Mutating a minibinder against a Butyricicoccus HMA domain

The binder covered a patch made up mainly of one helix and the loop that follows it, on an HMA domain-containing protein from Butyricicoccus. Leucine and alanine side chains gave this helix a nonpolar face, bordered by an arginine, a glutamate and an asparagine. Nothing here was measured for binding: all structures and outcomes came from computational prediction.

Target sequence: MAIREARFRCTGTPDYGMLREQISMLHGVTAMAIDPQNAGVIVDWEDTQITPLRIELTLNAMGYQKL

Starting binder, 94 residues: MKGIKKNATKLIAKIAKENGKVSSDMELIFPVFLFNAKNIDKMSSKKDGIDLVDDVKSKLLQHVEEENFSEKERKKYRDVIKAIADFLIKLIKQ

Computed backbone of the complex, before any changes:
Amino acid sequence: MAIREARFRCTGTPDYGMLREQISMLHGVTAMAIDPQNAGVIVDWEDTQITPLRIELTLNAMGYQKL
Amino acid sequence: MKGIKKNATKLIAKIAKENGKVSSDMELIFPVFLFNAKNIDKMSSKKDGIDLVDDVKSKLLQHVEEENFSEKERKKYRDVIKAIADFLIKLIKQ
């Protein structure tokens, strides 16, 4: 199918180690990039393996808001 | 608005106790609501707070329908999501 991408920003104090650990548990995520200057995270995923909603809710639970 | 996260935490603790062990999807439901309740505490507009609760409720309900749960699990998660959302809206409107 297709690789999709979304951008997120932490509204508090980010814990990138915890985020990387939690994202590594999600099947279908193909890449993650961290932009610490902007407290930002970019997530790429294969849309046949995982839904954008699951990614958004997982990030939201970790304190990240979809941009 | 103040006290939204504090009171949401109390309700969630009660629901968790009443339901015993928290499933993996309850682990998503509770922290998503708590994160957004914290954001509502920073808002000055009641309408913005209610809109955020409605948005979170819709996304969580959609998640419950998209995941491969039994109907018994879906009913349970829907009831919990609706209960927390209704509580938060009532709290905002006070």

The binder met the target with its second and third helices. From the second, L28, P31 and V32 lay over target L57 and A61, F35 rested against target N60, G63 and Y64, D25 formed a salt bridge with target R54, and N36 hydrogen-bonded to target N60. From the third, L60 and H63 met target L57, Q62 met target L53, and K59 paired with target E56. Each step mutated the current lead, meaning the best design so far, and was compared with it. All mutations were in the binder.

The first step combined L28→E and K42→R. Predicted affinity decreased sharply, and the complex could not be modelled reliably. L28 had rested against target L57, whereas K42 had only grazed target T11. Burying a carboxylate against a leucine costs hydration with nothing in return, which makes L28→E the likelier cause.

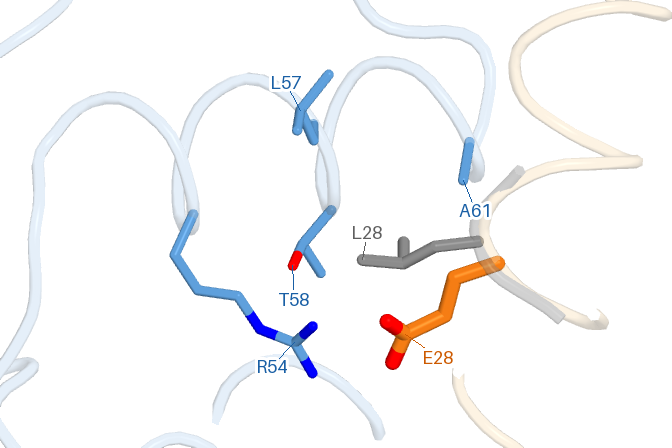
L28→E overlaid on the earlier design's pose near target L57, with the old side chain gray, the new one orange and target residues blue. Dashes in these pictures mark polar contacts in a single prediction; a bond that most other predictions lack is treated as absent in the text.

Next came L28→I with V32→L, giving a far poorer predicted binder with no dependable placement on the target. Both original residues had touched target L57, and V32 also reached target N60 and A61. The replacements were still hydrophobic, but isoleucine branches closer to the backbone than leucine, and leucine is longer than valine. Shape probably mattered at one or both sites.

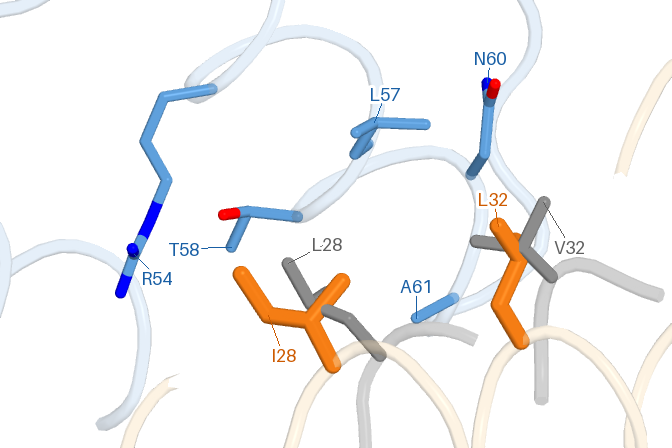
L28→I and V32→L, with target L57, N60 and A61.

With L28→F and E66→Y, predicted affinity decreased. F28 kept the contact with target L57, and Y66 settled against target L53, which E66 had only skimmed. The contacts did not explain the loss, though they showed that adding aromatic surface need not improve a design.

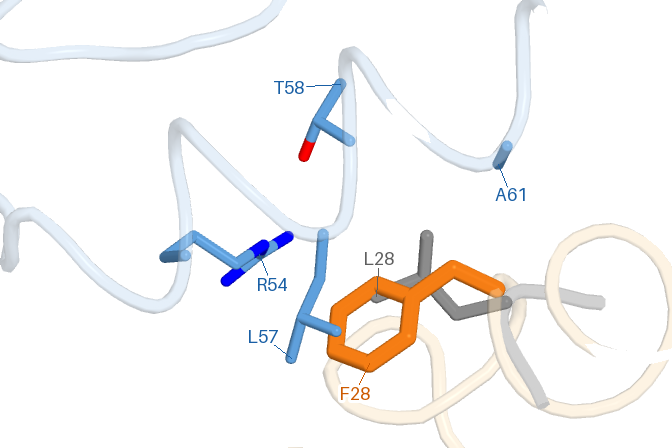
L28→F, with target R54, L57, T58 and A61.

The fourth step, F35→N with K93→N, produced a better predicted binder. The phenylalanine had lain against target N60, G63 and Y64, while the asparagine made only light contact along target residues 60 to 63. Position 93 had no consistent contact in either form. A small amide may suit the exposed backbone at the end of the target helix better than a ring does, although the two mutations were not separated. Both were carried forward.

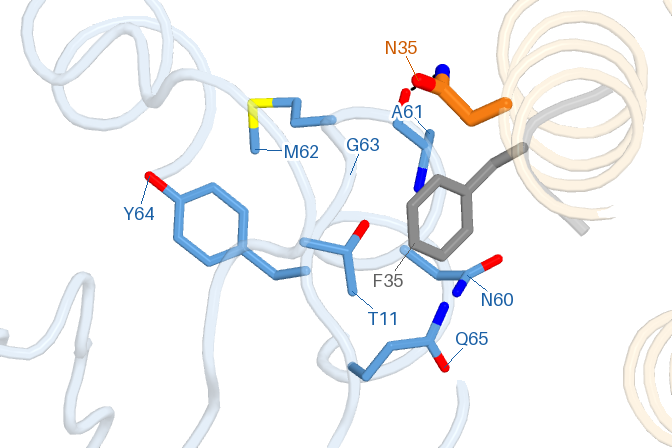
F35→N, with target N60, A61, M62, G63 and Y64.

K59→A, L60→I and E66→F together caused a large decrease in predicted affinity and left the binding mode uncertain. Alanine could supply neither the salt bridge from K59 to target E56 nor its reach to target L53. The other mutations reshaped a side chain touching target L57 and put a ring at the margin, so the lost charge pair was only one candidate cause.

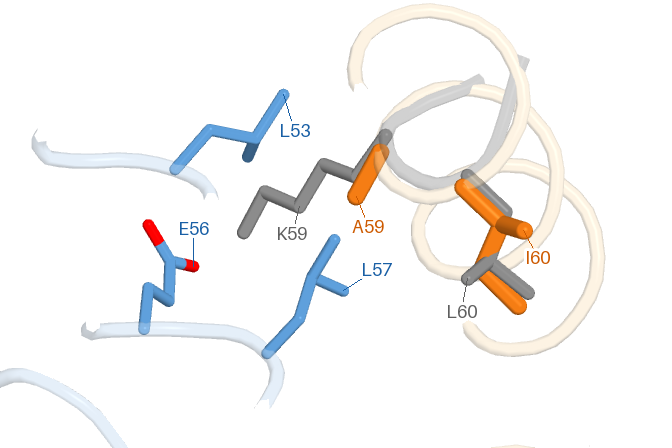
K59→A and L60→I overlaid on the earlier design's pose, with target L53, E56 and L57.

The sixth step brought E18→A, N36→T and K82→N, and the result was a much poorer predicted binder. Positions 18 and 82 had no lasting target contact before or after. T36 lost the hydrogen bond that N36 had made to target N60, while binder L28 picked up a contact with target R54. The missing bond was the visible loss, but effects on the binder's own helices could also have contributed.

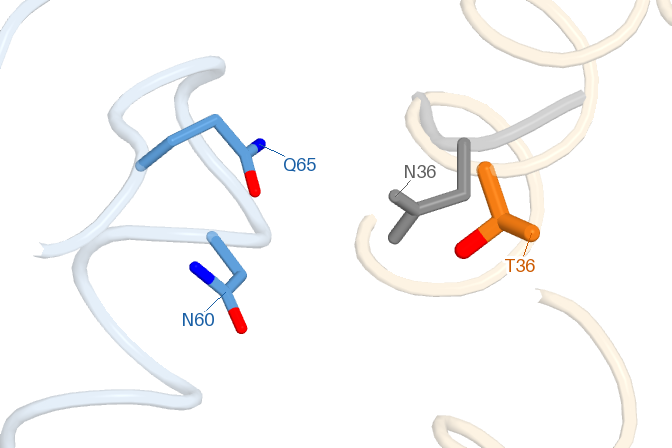
N36→T, with target N60 and Q65.

When V32→E was paired with Q62→Y, predicted affinity fell steeply and no trustworthy complex emerged. V32 had covered target L57 and A61, a nonpolar spot that offers a glutamate no partner. Q62 had lain against target L53, where the bulk of a tyrosine may have added to the difficulty.

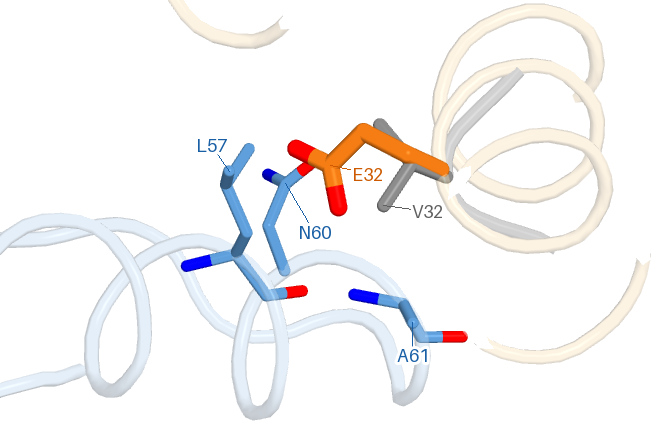
V32→E overlaid on the earlier design's pose, with target L57, N60 and A61.

The eighth step introduced P31→A and L60→V, and predicted affinity increased. A31 touched target A61 more lightly than the proline had, and V60 kept the contact with target L57. Removing a proline restores a backbone hydrogen-bond donor within a helix, and smaller side chains may have let the two proteins seat more comfortably. Either mutation could have been responsible, and both joined the current lead.

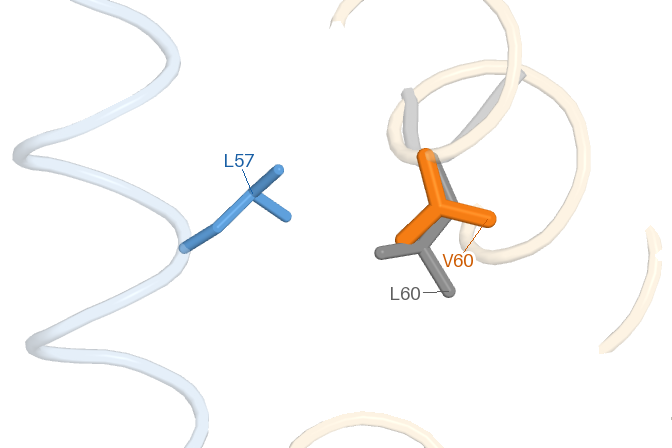
L60→V, with target L57.

A variant carrying L28→V, N35→Y and K59→R was a far poorer predicted binder, and its position on the target was unresolved. In the current lead, N35 hydrogen-bonded to the backbone of target N60 and lay against target A61, an arrangement a tyrosine would be unlikely to copy. Valine also shortened the side chain facing target L57, and arginine enlarged the partner of target E56. Any of the three could have disrupted the fit.

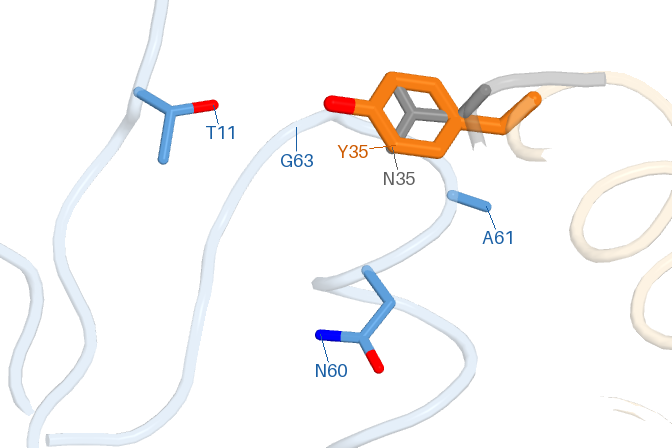
N35→Y, with target T11, N60, A61 and G63.

After K21→H and D54→N, predicted affinity was essentially unchanged. Neither binder position, one in a loop and one in the third helix, made a persistent target contact before or after, which fitted the neutral result. The current lead was kept.

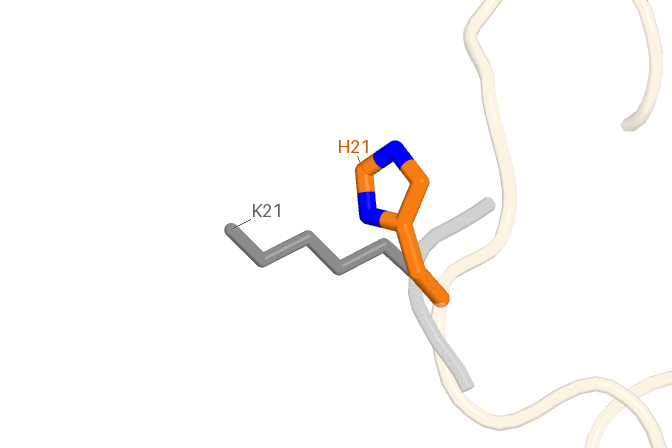
K21→H, with no target residue near enough to be drawn.

Step eleven, A31→L with N36→T, gave a poorer predicted binder. Leucine made fuller contact with target A61 than alanine had, while threonine again failed to hydrogen-bond to target N60. The added contact brought no net benefit, perhaps because a large side chain at position 31 held the helices apart, or because the threonine outweighed it.

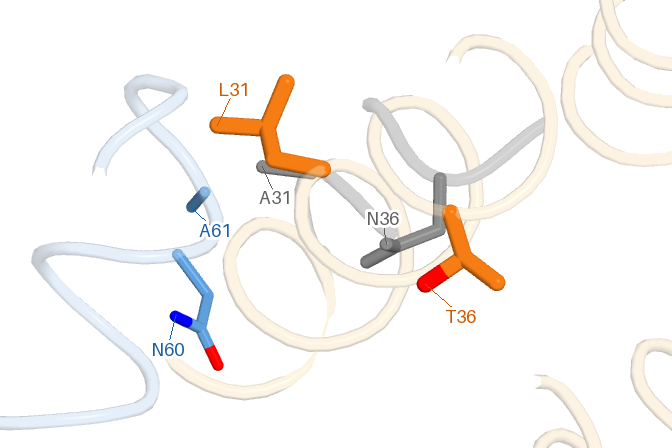
A31→L and N36→T, with target N60 and A61.

V32→E was then combined with E67→D. Predicted affinity decreased greatly, and again no reliable complex was obtained. E67, in the loop after the third helix, formed a salt bridge with target R54 in the current lead, and the shorter aspartate may not have reached as well. Still, two steps with different accompanying mutations now pointed to a charge at position 32 being badly suited to target L57 and A61.

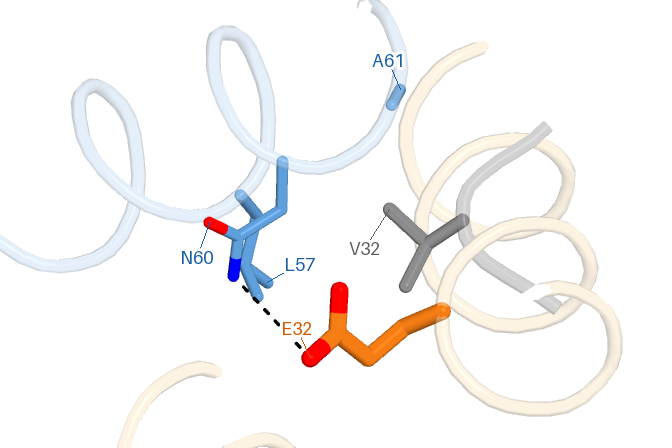
V32→E, with target L57, N60 and A61.

The triple mutation H63→N, E66→D and E67→V decreased predicted affinity. H63 had spanned target L53, R54 and L57, whereas N63 reached only the two leucines. V67 gave up the salt bridge to target R54, and position 66 remained marginal. Binder L28 gained a contact with that arginine, but this apparently did not make up for the two it had lost.

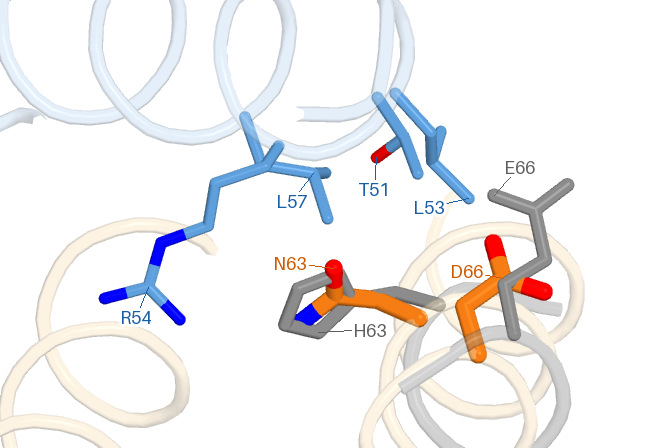
H63→N and E66→D, with target T51, L53, R54 and L57.

Step fourteen made A31→G, N36→S and H63→F, yielding a better predicted binder. F63 covered target L53, R54 and L57 as the histidine had, and its nonpolar ring plausibly suited two leucines and the aliphatic stem of an arginine better. G31 still just brushed target A61. S36 lost the hydrogen bond to target N60, so that bond was dispensable here and may not fully explain the earlier threonine results.

Elsewhere, binder K59 gained a hydrogen bond to target N60, binder E67 gained one to target T51, and binder L28 reached target T58. This suggested a small reseating of the interface, which could not be assigned to any one mutation. All three entered the current lead.

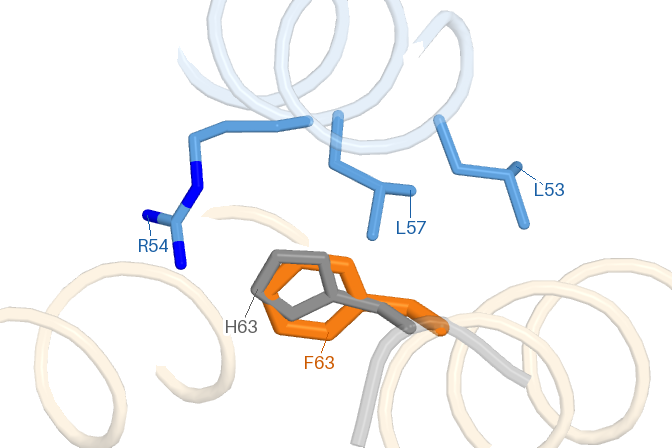
H63→F, with target L53, R54 and L57.

With L28→N and N35→T, the design became a much poorer predicted binder. N28 lost target L57 and only skirted target T58 and A61. T35 hydrogen-bonded to the backbone of target A61 instead of N60, and binder V32 gained a contact with target N60. Losing nonpolar cover over target L57 was a likely cost, and the substitute hydrogen bond did not rescue the variant.

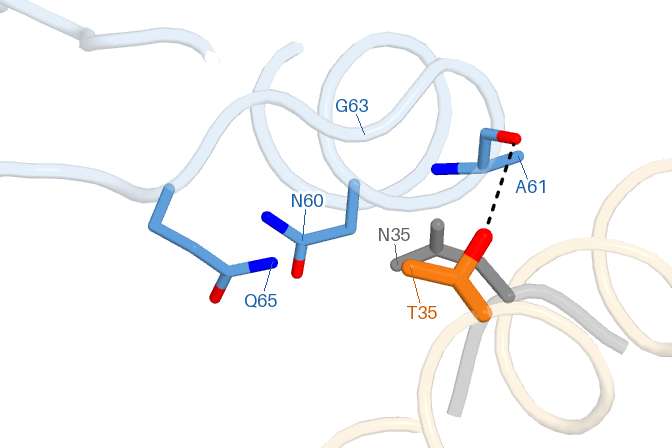
N35→T, with target N60, A61, G63 and Q65.

Next, N35→L was paired with the reversion V60→L, and predicted affinity dropped a long way. L35 lay against target A61 and G63, but its side chain could not hydrogen-bond to the backbone of target N60. Binder L60 touched target L57 just as the valine had. The result fitted a preference for an amide at position 35, a smaller residue at position 60, or both.

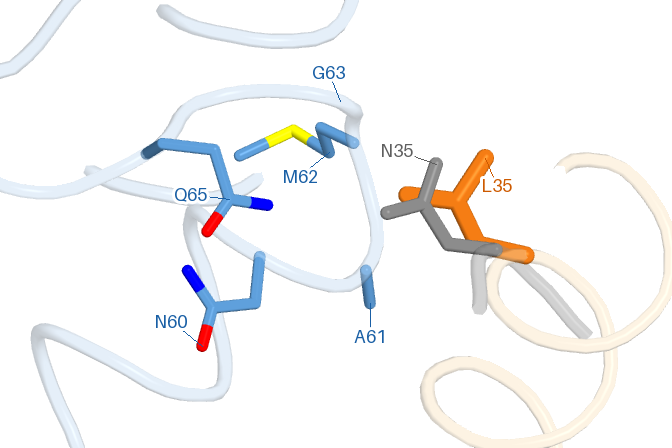
N35→L, with target N60, A61, M62 and G63.

Combining V32→I, K59→A and F63→E gave a far poorer predicted binder, for which no credible binding mode was found. Alanine removed the group that had bonded to both target E56 and N60. Glutamate replaced the ring over target L53 and L57 with a charge, and isoleucine added bulk by target A61. A nearby positive residue, target R54, was evidently not enough to make this acidic variant favorable.

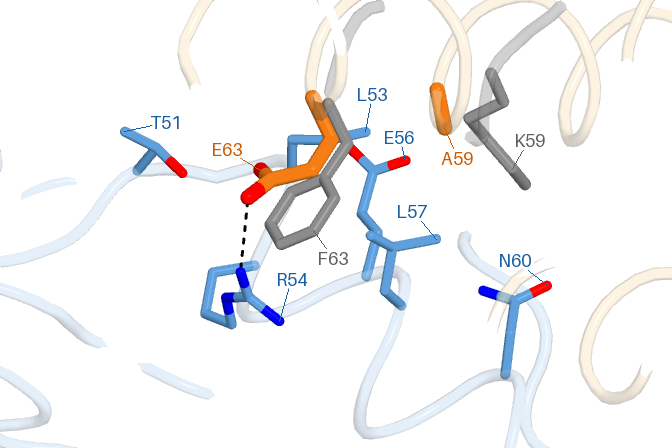
F63→E and K59→A, with target L53, R54, E56, L57 and N60.

In step eighteen, K59→R and F69→N decreased predicted affinity. R59 preserved the salt bridge to target E56 and the hydrogen bond to target N60, and even added a contact with target L57. N69 lost the slight touch that F69 had made with target R54. These contacts offered little explanation; the arginine may have fitted less comfortably, or F69 may have supported the binder's loop.

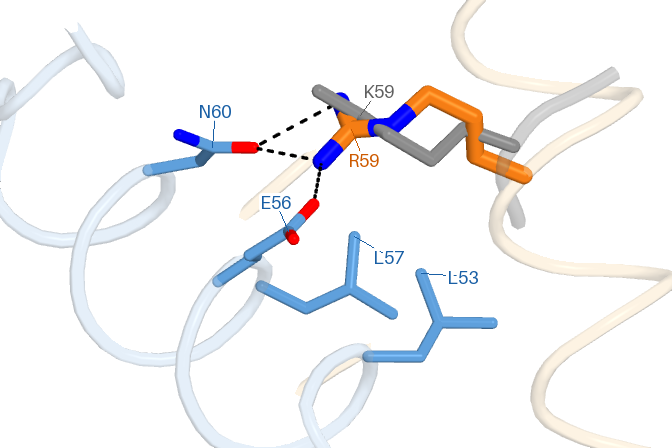
K59→R, with target L53, E56, L57 and N60.

The reversion G31→A together with E67→Y led to a large decrease in predicted affinity. Position 31 stayed in faint contact with target A61. Y67 merely grazed target R54, giving up both the salt bridge to it and the hydrogen bond to target T51, and binder L28 shifted from target T58 to R54. Since earlier leads had accommodated A31, the loss of E67 seemed the likelier cause.

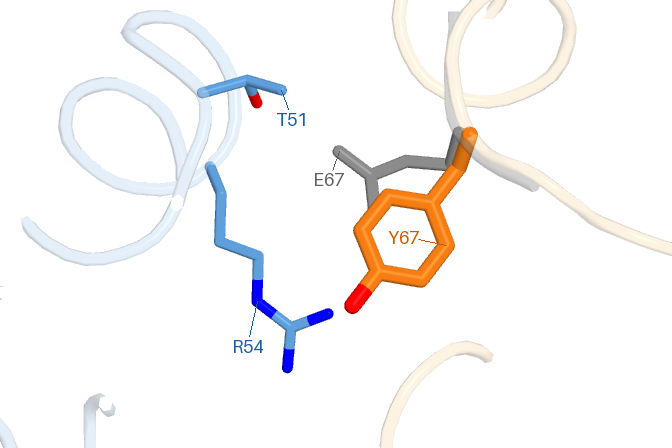
E67→Y, with target T51 and R54.

The best design overall was the one from step fourteen. It differed from the start by P31→G, F35→N, N36→S, L60→V, H63→F and K93→N, and it was a far better predicted binder, with a confidently modelled interface.

Final binder: MKGIKKNATKLIAKIAKENGKVSSDMELIFGVFLNSAKNIDKMSSKKDGIDLVDDVKSKVLQFVEEENFSEKERKKYRDVIKAIADFLIKLINQ

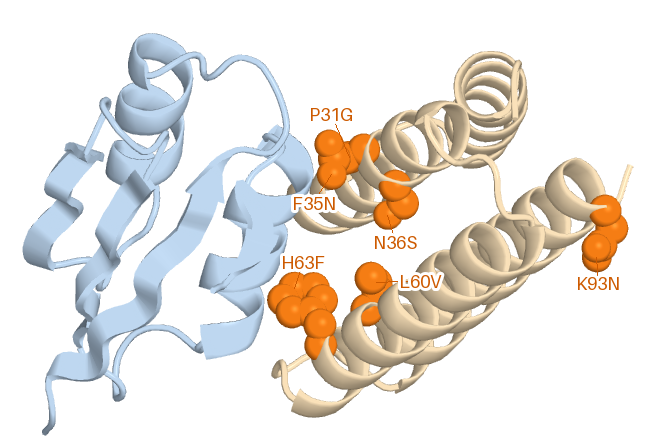
The whole final complex, with the target pale blue, the binder pale orange and the side chains that differ from the start as orange spheres.

For this target, the predictions favor a closely fitted nonpolar cluster around target L57, made of binder L28, V32, V60 and F63, with the phenylalanine extending over target L53 and R54 and binder Q62 alongside target L53. They also favor a small residue at binder position 31, opposite target A61. Around that core they favor polar groups of the right length: binder N35 for the backbone of target N60, K59 for target E56 and N60, and E67 for target T51 and R54. Binder D25 also paired with target R54, but was never varied.

The predictions argue against charged or polar replacements in the cluster, bulky residues at position 35, threonine at position 36, and removing the charge at position 59 or 67. Even conservative swaps call for caution, since every variant that altered binder L28, V32 or K59 was a poorer predicted binder. Because the mutations always came in groups, these preferences are inferences, but together they favor side chains matched in size and chemistry over simply adding contact.